# An antibody interface with a DUF5615 family PIN-like protein

The target was a DUF5615 family PIN-like protein from Actinomycetota, possibly a single domain of it. Its binding site comprised a helix, a strand near the C-terminus and the adjoining loops.

Target sequence: MRLFIDEHYPLEIARELRERDHDVASAIERDDLASSDDSFIFDRLQAERRAIMTNNHRDWRPLCADAIQAGEDHYGLILTADRTLARTRSNIRRFVELLDALFAANPAEDALVNHERWLP

Starting antibody Fv: VH: EVQLVESGGALVQPGRSLRLSCAASGFTFRNPASHWVRQAPGKGLEWVSGINYDGSDTGYADSVKGRFTISRDNAKNSLYLQVNSLRAEDTALYYCVKVLLGDPDNPFFGNLFAYWGQGTLVTVSS VL: DIVMTQFPLSLPVTPGEPASISCRSSQSLDEDDDYGSLDWYLQKPGQSPQLLIYLDSHRASGVPDRFSGSGSGTDFTLKISRVEAEDVGVYYCMQDDEPPTFGQGTRLEIK

The two are predicted to dock like this:
């Protein structure tokens, strides 16, 4: 599994996951995606075979729906909600532990193809 | 082309049982959740039951809980509904429904009912 | 269970005129950390239901842009900017949390 984390999560999550030898990119570190619309970012991330973690269900779920209906794959959508897993510095360890377990259970690049995963 | 074809509906007396089936074809992706939705004649839609991809988690409307059992056979691309102790209020057209998006582990929220069969009619009459 | 209430239940419309259908939920659906959202289905005469609008306002594939969904909290609206004869049928709102629940339906007819 290869992961992209949107800009609304602490960067430390991506950094700690990379220290555990996971392939993780953060929107905060991707200047090449800055100021791009979600459709462009989505297409780029599918070309990189990355699952996407976001709390913005309304913008990202339709992009996955469009891909499936066009007969194309998407590499997974990991969804969080602040009520159950807030994107605060106090939760960085929780995110890292949950995602580390998800990587261990889903080692293949295509493990999350056409699936959603709701965290926690 | 995606197709869902239901079968097994019949005219039966109260207290009898039926097994409804749904054959799926034409999917280019693994559908994470499958559902049954029914419609009594001249009435609205009512969700009946849902099942996750591996069958480990199932849900039922209160009106059918304890009488109906959902199952699936992924090798046959088939969904089933065992309908027991049928009552007159179970008279309905039963639709097989599949979601477009979903979590294989948590299929019961965020349901996007994109794929519907033609339905199979269950009539329960004395 | 979340109760969905639609109004009107019957909606006769002259072709070319706008139509508006309301849906009210017994509980709020629009918090960012809430898993529920509102979807709209159309059942044309003699057909199975078809997905029309999902996630409150997103049109499903192949749905004309004369259809729009809006709303938040407990109050949601489906609008048709110019009704055509092919729009006849019963419109259902549905909230997609467990258990999924439908409104009672709005029958749109040409008068």
């Amino acid at each position: 599994m290869r992961l992209f984390i949107d800009e609304h999560y602490p960067l430390e999550i991506a950094r700690e996951l990379r220290e555990r030898d996971h392939d993780v990119a953060s929107a905060i570190e991707r200047d090449d995606l800055a100021s791009s619309d979600d459709s462009f970012i989505f297409d780029r991330l599918q070309a990189e075979r990355r699952a996407i973690m976001t709390n913005n269900h309304r913008d990202w779920r339709p992009l996955c729906a469009d891909a499936i209906q066009a007969g194309e794959d998407h590499y997974g959508l990991i969804l969080t909600a602040d009520r159950t897993l807030a994107r605060t510095r106090s939760n960085i360890r929780r995110f890292v532990e949950l995602l580390d377990a998800l990587f261990a259970a889903n080692p293949a690049e295509d493990a999350l193809v056409n699936h959603e995963r709701w965290l926690p | 082309e995606v197709q869902l074809v239901e079968s097994g509906g019949a005219l039966v007396q109260p207290g009898r049982s039926l097994r409804l089936s749904c054959a799926a074809s034409g999917f280019t992706f693994r559908n994470p959740a499958s559902h049954w939705v029914r419609q009594a004649p001249g009435k609205g839609l009512e969700w009946v039951s849902g099942i996750n991809y591996d069958g480990s988690d199932t849900g039922y409307a209160d009106s059918v809980k304890g009488r109906f059992t959902i199952s699936r056979d992924n090798a046959k691309n088939s969904l089933y509904l065992q309908v027991n102790s049928l009552r007159a209020e179970d008279t309905a057209l039963y639709y097989c429904v599949k979601v477009l998006l979903g979590d294989p582990d948590n299929p019961f929220f965020g349901n996007l009912f994109a794929y519907w069969g033609q339905g199979t009619l269950v009539t329960v009459s004395s | 269970d979340i109760v969905m209430t639609q109004f009107p239940l019957s909606l006769p419309v002259t072709p070319g005129e706008p139509a508006s259908i309301s849906c009210r939920s017994s509980q709020s659906l629009d918090e960012d950390d809430d898993y529920g959202s509102l979807d709209w289905y159309l059942q044309k005469p003699g057909q199975s239901p078809q997905l029309l609008i999902y996630l409150d306002s997103h049109r499903a594939s192949g749905v004309p842009d004369r259809f729009s969904g809006s709303g938040s909290g407990t109050d949601f609206t489906l609008k048709i900017s110019r009704v055509e004869a092919e729009d006849v049928g019963v419109y259902y709102c549905m909230q997609d949390d467990e258990p999924p629940t439908f409104g009672q339906g709005t029958r749109l007819e040409i008068k």

All structures and binding outcomes described here were computational predictions, and none was measured experimentally. Residues are numbered sequentially along each chain, not by an antibody scheme. Antibody residues are labelled heavy-chain or light-chain, and unlabelled residues belong to the target.

Initially, the heavy-chain CDR-H3 loop spanned the target helix (Arg61 to Gln69) and strand (His115 to Trp118), while light-chain CDR-L2 met the helix around Arg58 and Pro62. Each step applied a pair of swaps to the working design, the best so far, and was compared with it.

## CDR-H3 and the neighbouring light-chain loops

The first step, glutamine in place of heavy-chain Gly102 with glycine in place of light-chain Asp56, was flagged for a large predicted loss of affinity. The original glycine had made a backbone-to-backbone hydrogen bond with Glu116, and the aspartate a salt bridge with Arg58. The variant could not be placed reliably on the target, so the fate of these contacts was unknown.

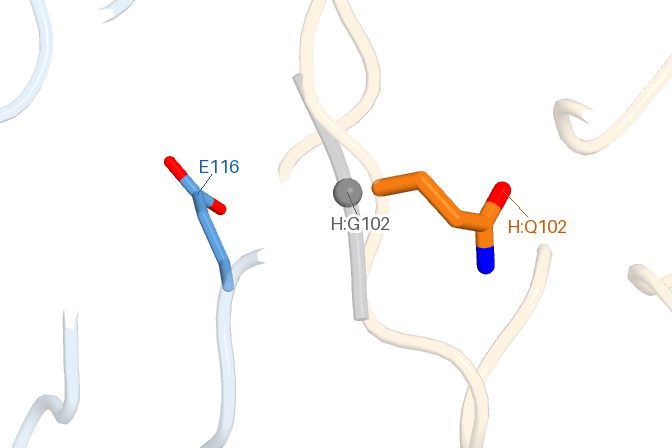
Glutamine in place of heavy-chain Gly102 near Glu116, with the old side chain gray, the new one orange and the target blue. Dashes in these pictures mark polar contacts in a single prediction; the text follows the consensus of the predictions, so the two can differ.

Isoleucine in place of heavy-chain Leu100, with asparagine in place of light-chain Asp32, had an unfavorable effect on predicted binding. Isoleucine retained contact with Ile68 and Gln69 but lost Ala65, and the asparagine gave up a faint contact with His57. The backbone bond to Glu116 also disappeared, perhaps because branching nearer the backbone shifted the loop.

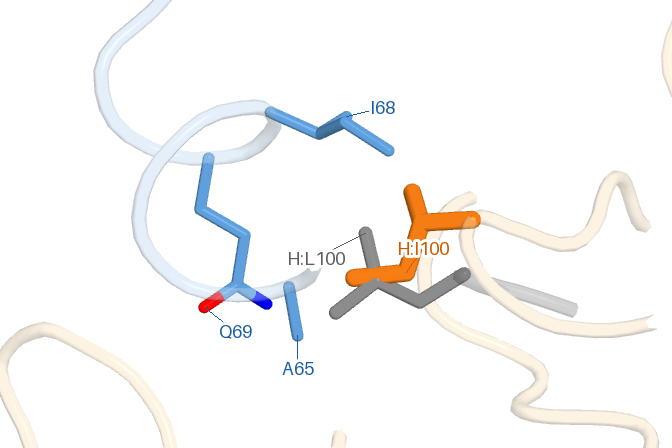
Isoleucine in place of heavy-chain Leu100, with Ala65, Ile68 and Gln69.

The mutant with lysine in place of heavy-chain Gly110 and leucine in place of light-chain Ser61 looked like an improvement in the predictions. Lysine preserved the backbone hydrogen bond to Arg61 and added packing against Trp118, while leucine rested on Gln69, which serine had only grazed. Either longer side chain may have helped by covering more target surface. Both were carried into the working design.

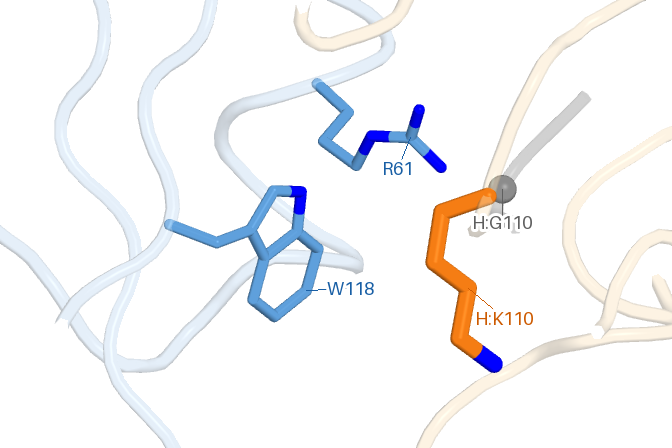
Lysine in place of heavy-chain Gly110, with Arg61 and Trp118.

The binder bearing glutamine in place of heavy-chain Asp103 and tryptophan in place of light-chain Glu31 was predicted to engage the target far less tightly than the working design. Neutral glutamine could not maintain the salt bridge to Arg117, and the neighbouring backbone bond to Glu116 was lost too. Tryptophan settled against Arg83, apparently too little to offset the loosened hold on the strand.

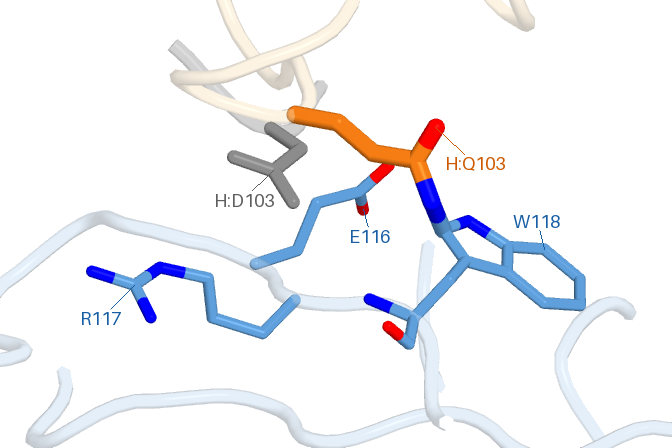
Glutamine in place of heavy-chain Asp103, with Glu116, Arg117 and Trp118.

## The flanking loops and the start of the helix

Applied together, tyrosine in place of heavy-chain Phe29 and asparagine in place of light-chain Asp33 were predicted to be roughly neutral for binding. Tyrosine kept Asn114 but left Ile68. Asparagine surrendered hydrogen bonds to the backbone of Asp82 and Arg83, yet removed a negative charge close to Asp82, so the effects may have cancelled. Neither swap was retained.

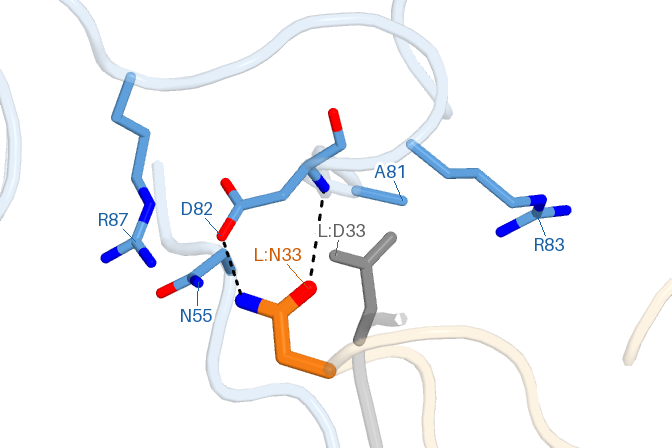
Asparagine in place of light-chain Asp33, with Asn55, Ala81, Asp82, Arg83 and Arg87.

Phenylalanine in place of heavy-chain Tyr115, with tyrosine in place of light-chain Leu55, weakened modelled binding. Phenylalanine lost marginal contacts with Ile68 and Gln69. The new tyrosine hydrogen-bonded to His57 and Arg61, but lacked the leucine's packing against Pro62 and its backbone bond to Arg58. That original fit against the helix may have been worth more than the added polar contacts.

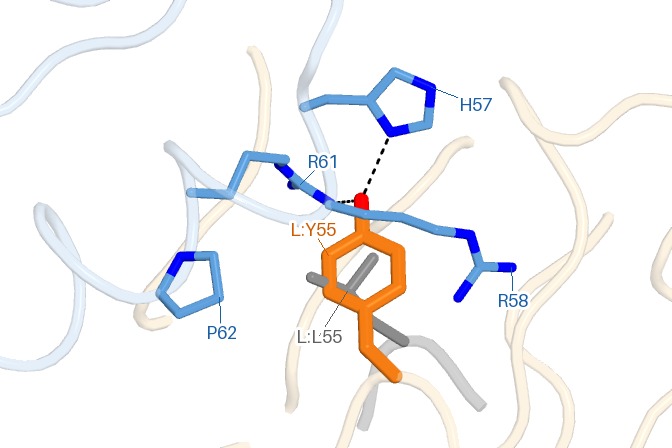
Tyrosine in place of light-chain Leu55, with His57, Arg58, Arg61 and Pro62.

## Where the helix meets the strand

Arginine in place of heavy-chain Asp103, with leucine in place of light-chain Tyr35, signalled a large loss of computed affinity. The arginine lay against Trp118, without the aspartate's contacts to Glu116 and Arg117, plausibly because the positive Arg117 repelled it. Leucine merely exchanged glancing contacts with His57 and Arg58 for one with Arg83.

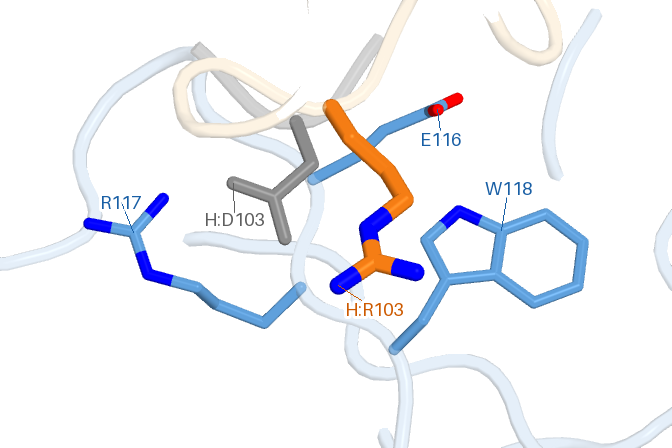
Arginine in place of heavy-chain Asp103, with Glu116, Arg117 and Trp118.

For phenylalanine in place of heavy-chain Lys110 and serine in place of light-chain Leu61, the predicted effect on binding was unfavorable. Phenylalanine kept the contacts with Arg61 and Trp118 and added His57, and the restored serine still met Gln69. These contacts did not explain the decline, although light-chain Leu55 again lost its backbone bond to Arg58.

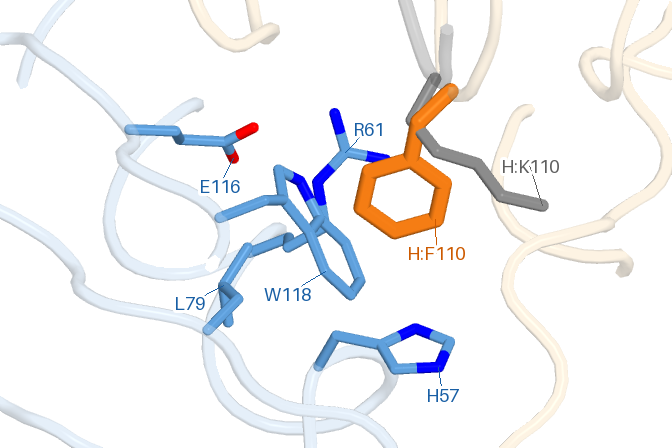
Phenylalanine in place of heavy-chain Lys110, with His57, Arg61, Leu79, Glu116 and Trp118.

As modelled, the mutant with valine in place of heavy-chain Leu101 and asparagine in place of light-chain Asp56 looked like a major setback. Leucine had lain across Arg61, Cys64 and Ala65, whereas the shorter valine met Glu116 instead, and the adjacent backbone bond to Glu116 was lost. Uncharged asparagine reduced the Arg58 salt bridge to a passing contact. Both swaps thus withdrew from the helix, and either could have accounted for the loss.

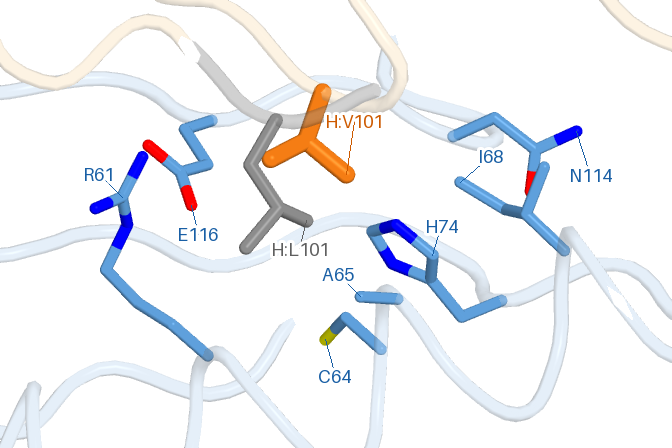
Valine in place of heavy-chain Leu101, with target residues including Arg61, Cys64, Ala65 and Glu116.

With leucine in place of heavy-chain Lys110 and tryptophan in place of light-chain Asp33, the binder was expected to hold the target less tightly than the working design did. Leucine reproduced the lysine's contacts with Arg61 and Trp118. Tryptophan only skimmed Ala81 and lacked the aspartate's bonds to the backbone of Asp82 and Arg83, suggesting that the bulky ring fitted this loop poorly.

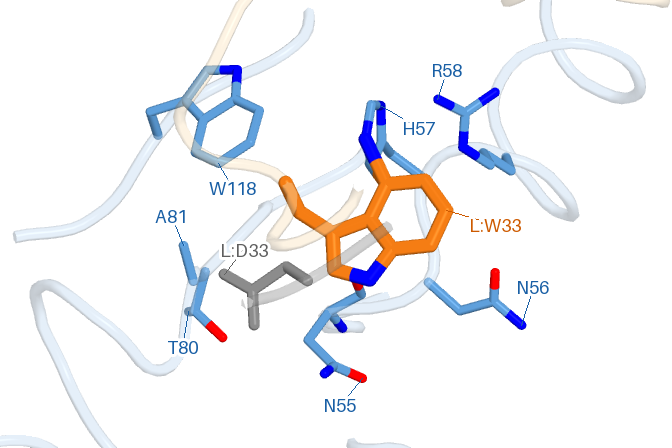
Tryptophan in place of light-chain Asp33 near His57, Arg58, Thr80 and Ala81, with the old binder laid onto the new pose.

In this binder, tryptophan in place of light-chain Tyr35 and asparagine in place of light-chain Leu55 were predicted to be detrimental to binding. Where tyrosine had made only slight contact, tryptophan reached Ala81, Arg83 and Trp118 and formed a backbone hydrogen bond to His57. Asparagine bonded to Arg61 but, like tyrosine at that position earlier, forfeited the Pro62 packing and the backbone bond to Arg58, a possible shared cause.

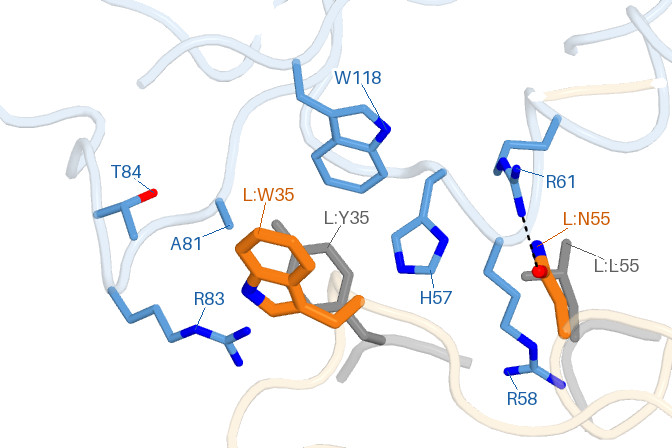
Tryptophan in place of light-chain Tyr35 and asparagine in place of light-chain Leu55, near His57, Arg58, Arg61, Arg83 and Trp118.

## Along the helix and the loop beyond it

Arginine in place of heavy-chain Thr28, with glutamate in place of light-chain Tyr54, reduced predicted binding. Threonine had scarcely reached the target, whereas arginine formed a salt bridge with Asp73 and a hydrogen bond to the Gly71 backbone. The glutamate, at a framework position, lost the ring's contact with Pro62 and brought a negative charge close to Asp66, which probably outweighed those gains.

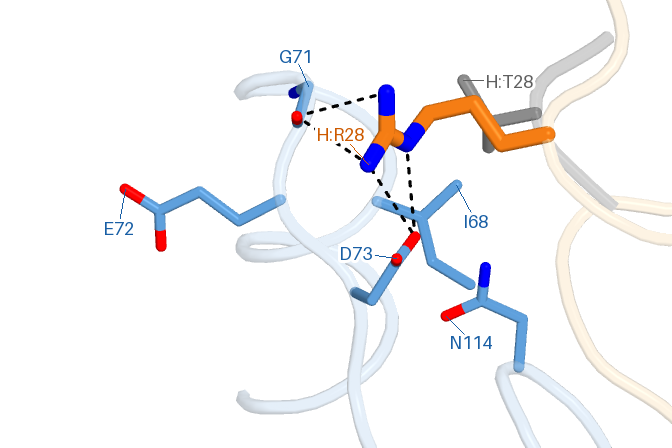
Arginine in place of heavy-chain Thr28, with Ile68, Gly71, Glu72, Asp73 and Asn114.

Tyrosine in place of light-chain Asp32, with phenylalanine in place of light-chain Tyr54, registered little change in predicted affinity. The new tyrosine traded a faint contact with Arg83 for packing against Thr84. Phenylalanine kept Pro62 and added Ala65, suggesting that the ring mattered more there than the hydroxyl. The working design stayed as it was.

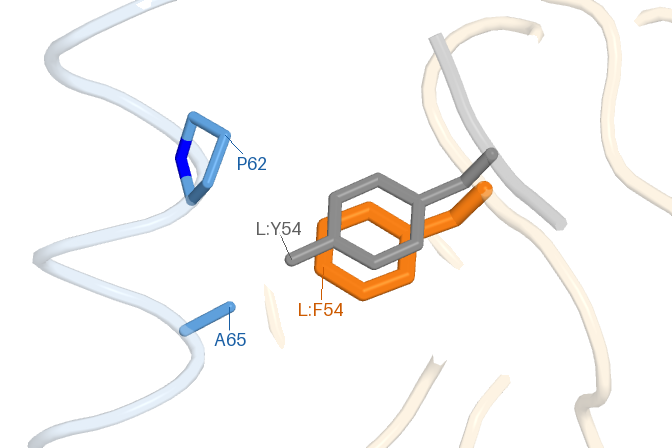
Phenylalanine in place of light-chain Tyr54, with Pro62 and Ala65.

## The heavy-chain loops over helix and strand

The computed effect of aspartate in place of heavy-chain Leu101, with glutamine in place of heavy-chain Tyr115, was strongly unfavorable for binding. No dependable bound structure emerged. Since the leucine had covered Arg61, Cys64 and Ala65 while the tyrosine only brushed the helix, a charge on that partly nonpolar patch was the likelier cause.

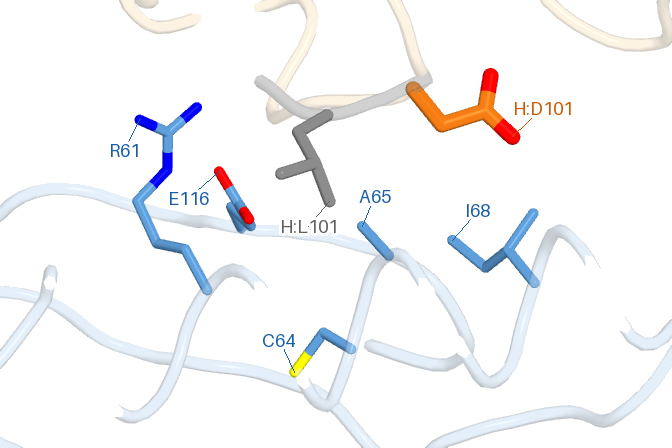
Aspartate in place of heavy-chain Leu101, with Arg61, Cys64, Ala65, Ile68 and Glu116.

The mutant with tyrosine in place of both heavy-chain Phe29 and heavy-chain Gly102 appeared to be an advance in predicted binding. Heavy-chain Tyr29 lay against Asp73, Asp110 and Val113 rather than Ile68 and Asn114. Heavy-chain Tyr102 kept the backbone bond to Glu116 while both contacting and hydrogen-bonding to His115. Heavy-chain Arg30 and heavy-chain Tyr53 also closed around His115, although heavy-chain Asp103 lost its salt bridge to Arg117.

The earlier neutral step involving heavy-chain Tyr29 pointed toward the His115 contacts as the source of the gain, but neither swap was tested alone. Both entered the working design.

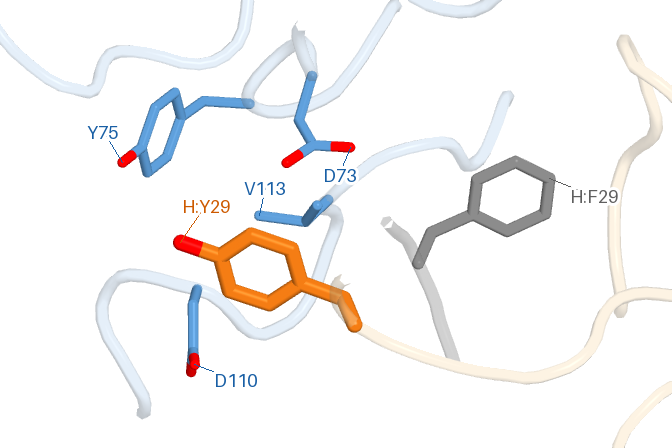
Tyrosine in place of heavy-chain Phe29 near Asp73, Tyr75, Asp110 and Val113, with the old binder laid onto the new pose.

The binder carrying tyrosine in place of both heavy-chain Leu100 and light-chain Asp56 was modelled as engaging the target much less tightly than the working design. The leucine had fitted against Ala65, Ile68 and Gln69, and the aspartate had paired with Arg58. The variant's position on the target was too uncertain to interpret, so crowding at the helix and loss of the charge pair remained conjectures. Neither swap was kept.

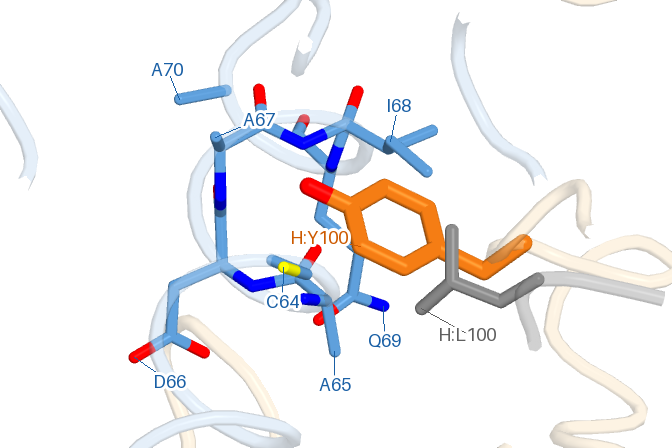
Tyrosine in place of heavy-chain Leu100 beside Cys64 to Ala70, with the variant laid onto the earlier design's pose.

## The interface as a whole

The best design combined heavy-chain Tyr29, heavy-chain Tyr102, heavy-chain Lys110 and light-chain Leu61. It was predicted to bind far better than the starting antibody, and its interface was modelled with confidence.

Final design: VH: EVQLVESGGALVQPGRSLRLSCAASGFTYRNPASHWVRQAPGKGLEWVSGINYDGSDTGYADSVKGRFTISRDNAKNSLYLQVNSLRAEDTALYYCVKVLLYDPDNPFFKNLFAYWGQGTLVTVSS VL: DIVMTQFPLSLPVTPGEPASISCRSSQSLDEDDDYGSLDWYLQKPGQSPQLLIYLDSHRALGVPDRFSGSGSGTDFTLKISRVEAEDVGVYYCMQDDEPPTFGQGTRLEIK

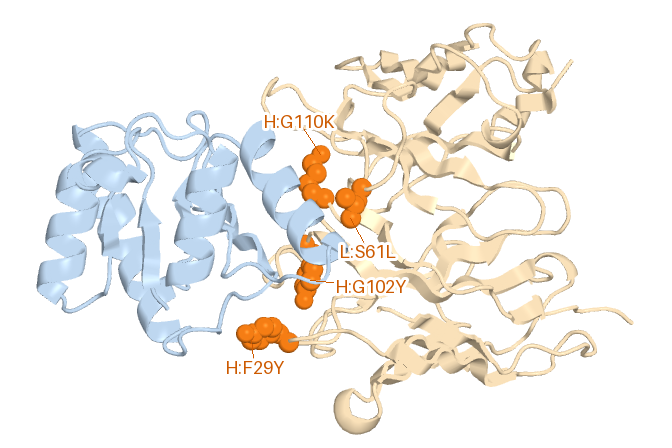
The final complex, with the target pale blue, the binder pale orange and side chains that differ from the start as orange spheres.

Because swaps came in pairs, preferences at single positions remained inferences. Along the helix, the predictions favored leucine at heavy-chain positions 100 and 101 and light-chain positions 55 and 61, covering the surface from Arg61 to Gln69. They also favored an aromatic ring at light-chain position 54 against Pro62, lysine at heavy-chain position 110 beside Arg61, and aspartate at light-chain position 56 opposite Arg58. Every replacement of that aspartate accompanied a large predicted loss, though always alongside a CDR-H3 swap.

At the strand and its adjoining loops, the predictions favored tyrosines at heavy-chain positions 29 and 102, with His115 enclosed and the backbone bond to Glu116 intact. Aspartate was preferred to glutamine or arginine at heavy-chain position 103. Its own salt bridge seemed dispensable, however, since in the final design it bonded to the Trp118 backbone while heavy-chain Asp105 paired with Arg117.

The predictions disfavored reshaping the helix-facing leucines or making them polar, placing negative charge near Asp66, and placing positive charge near Arg117. New contacts at the rim did not appear to compensate for a weakened hold on the helix or the strand.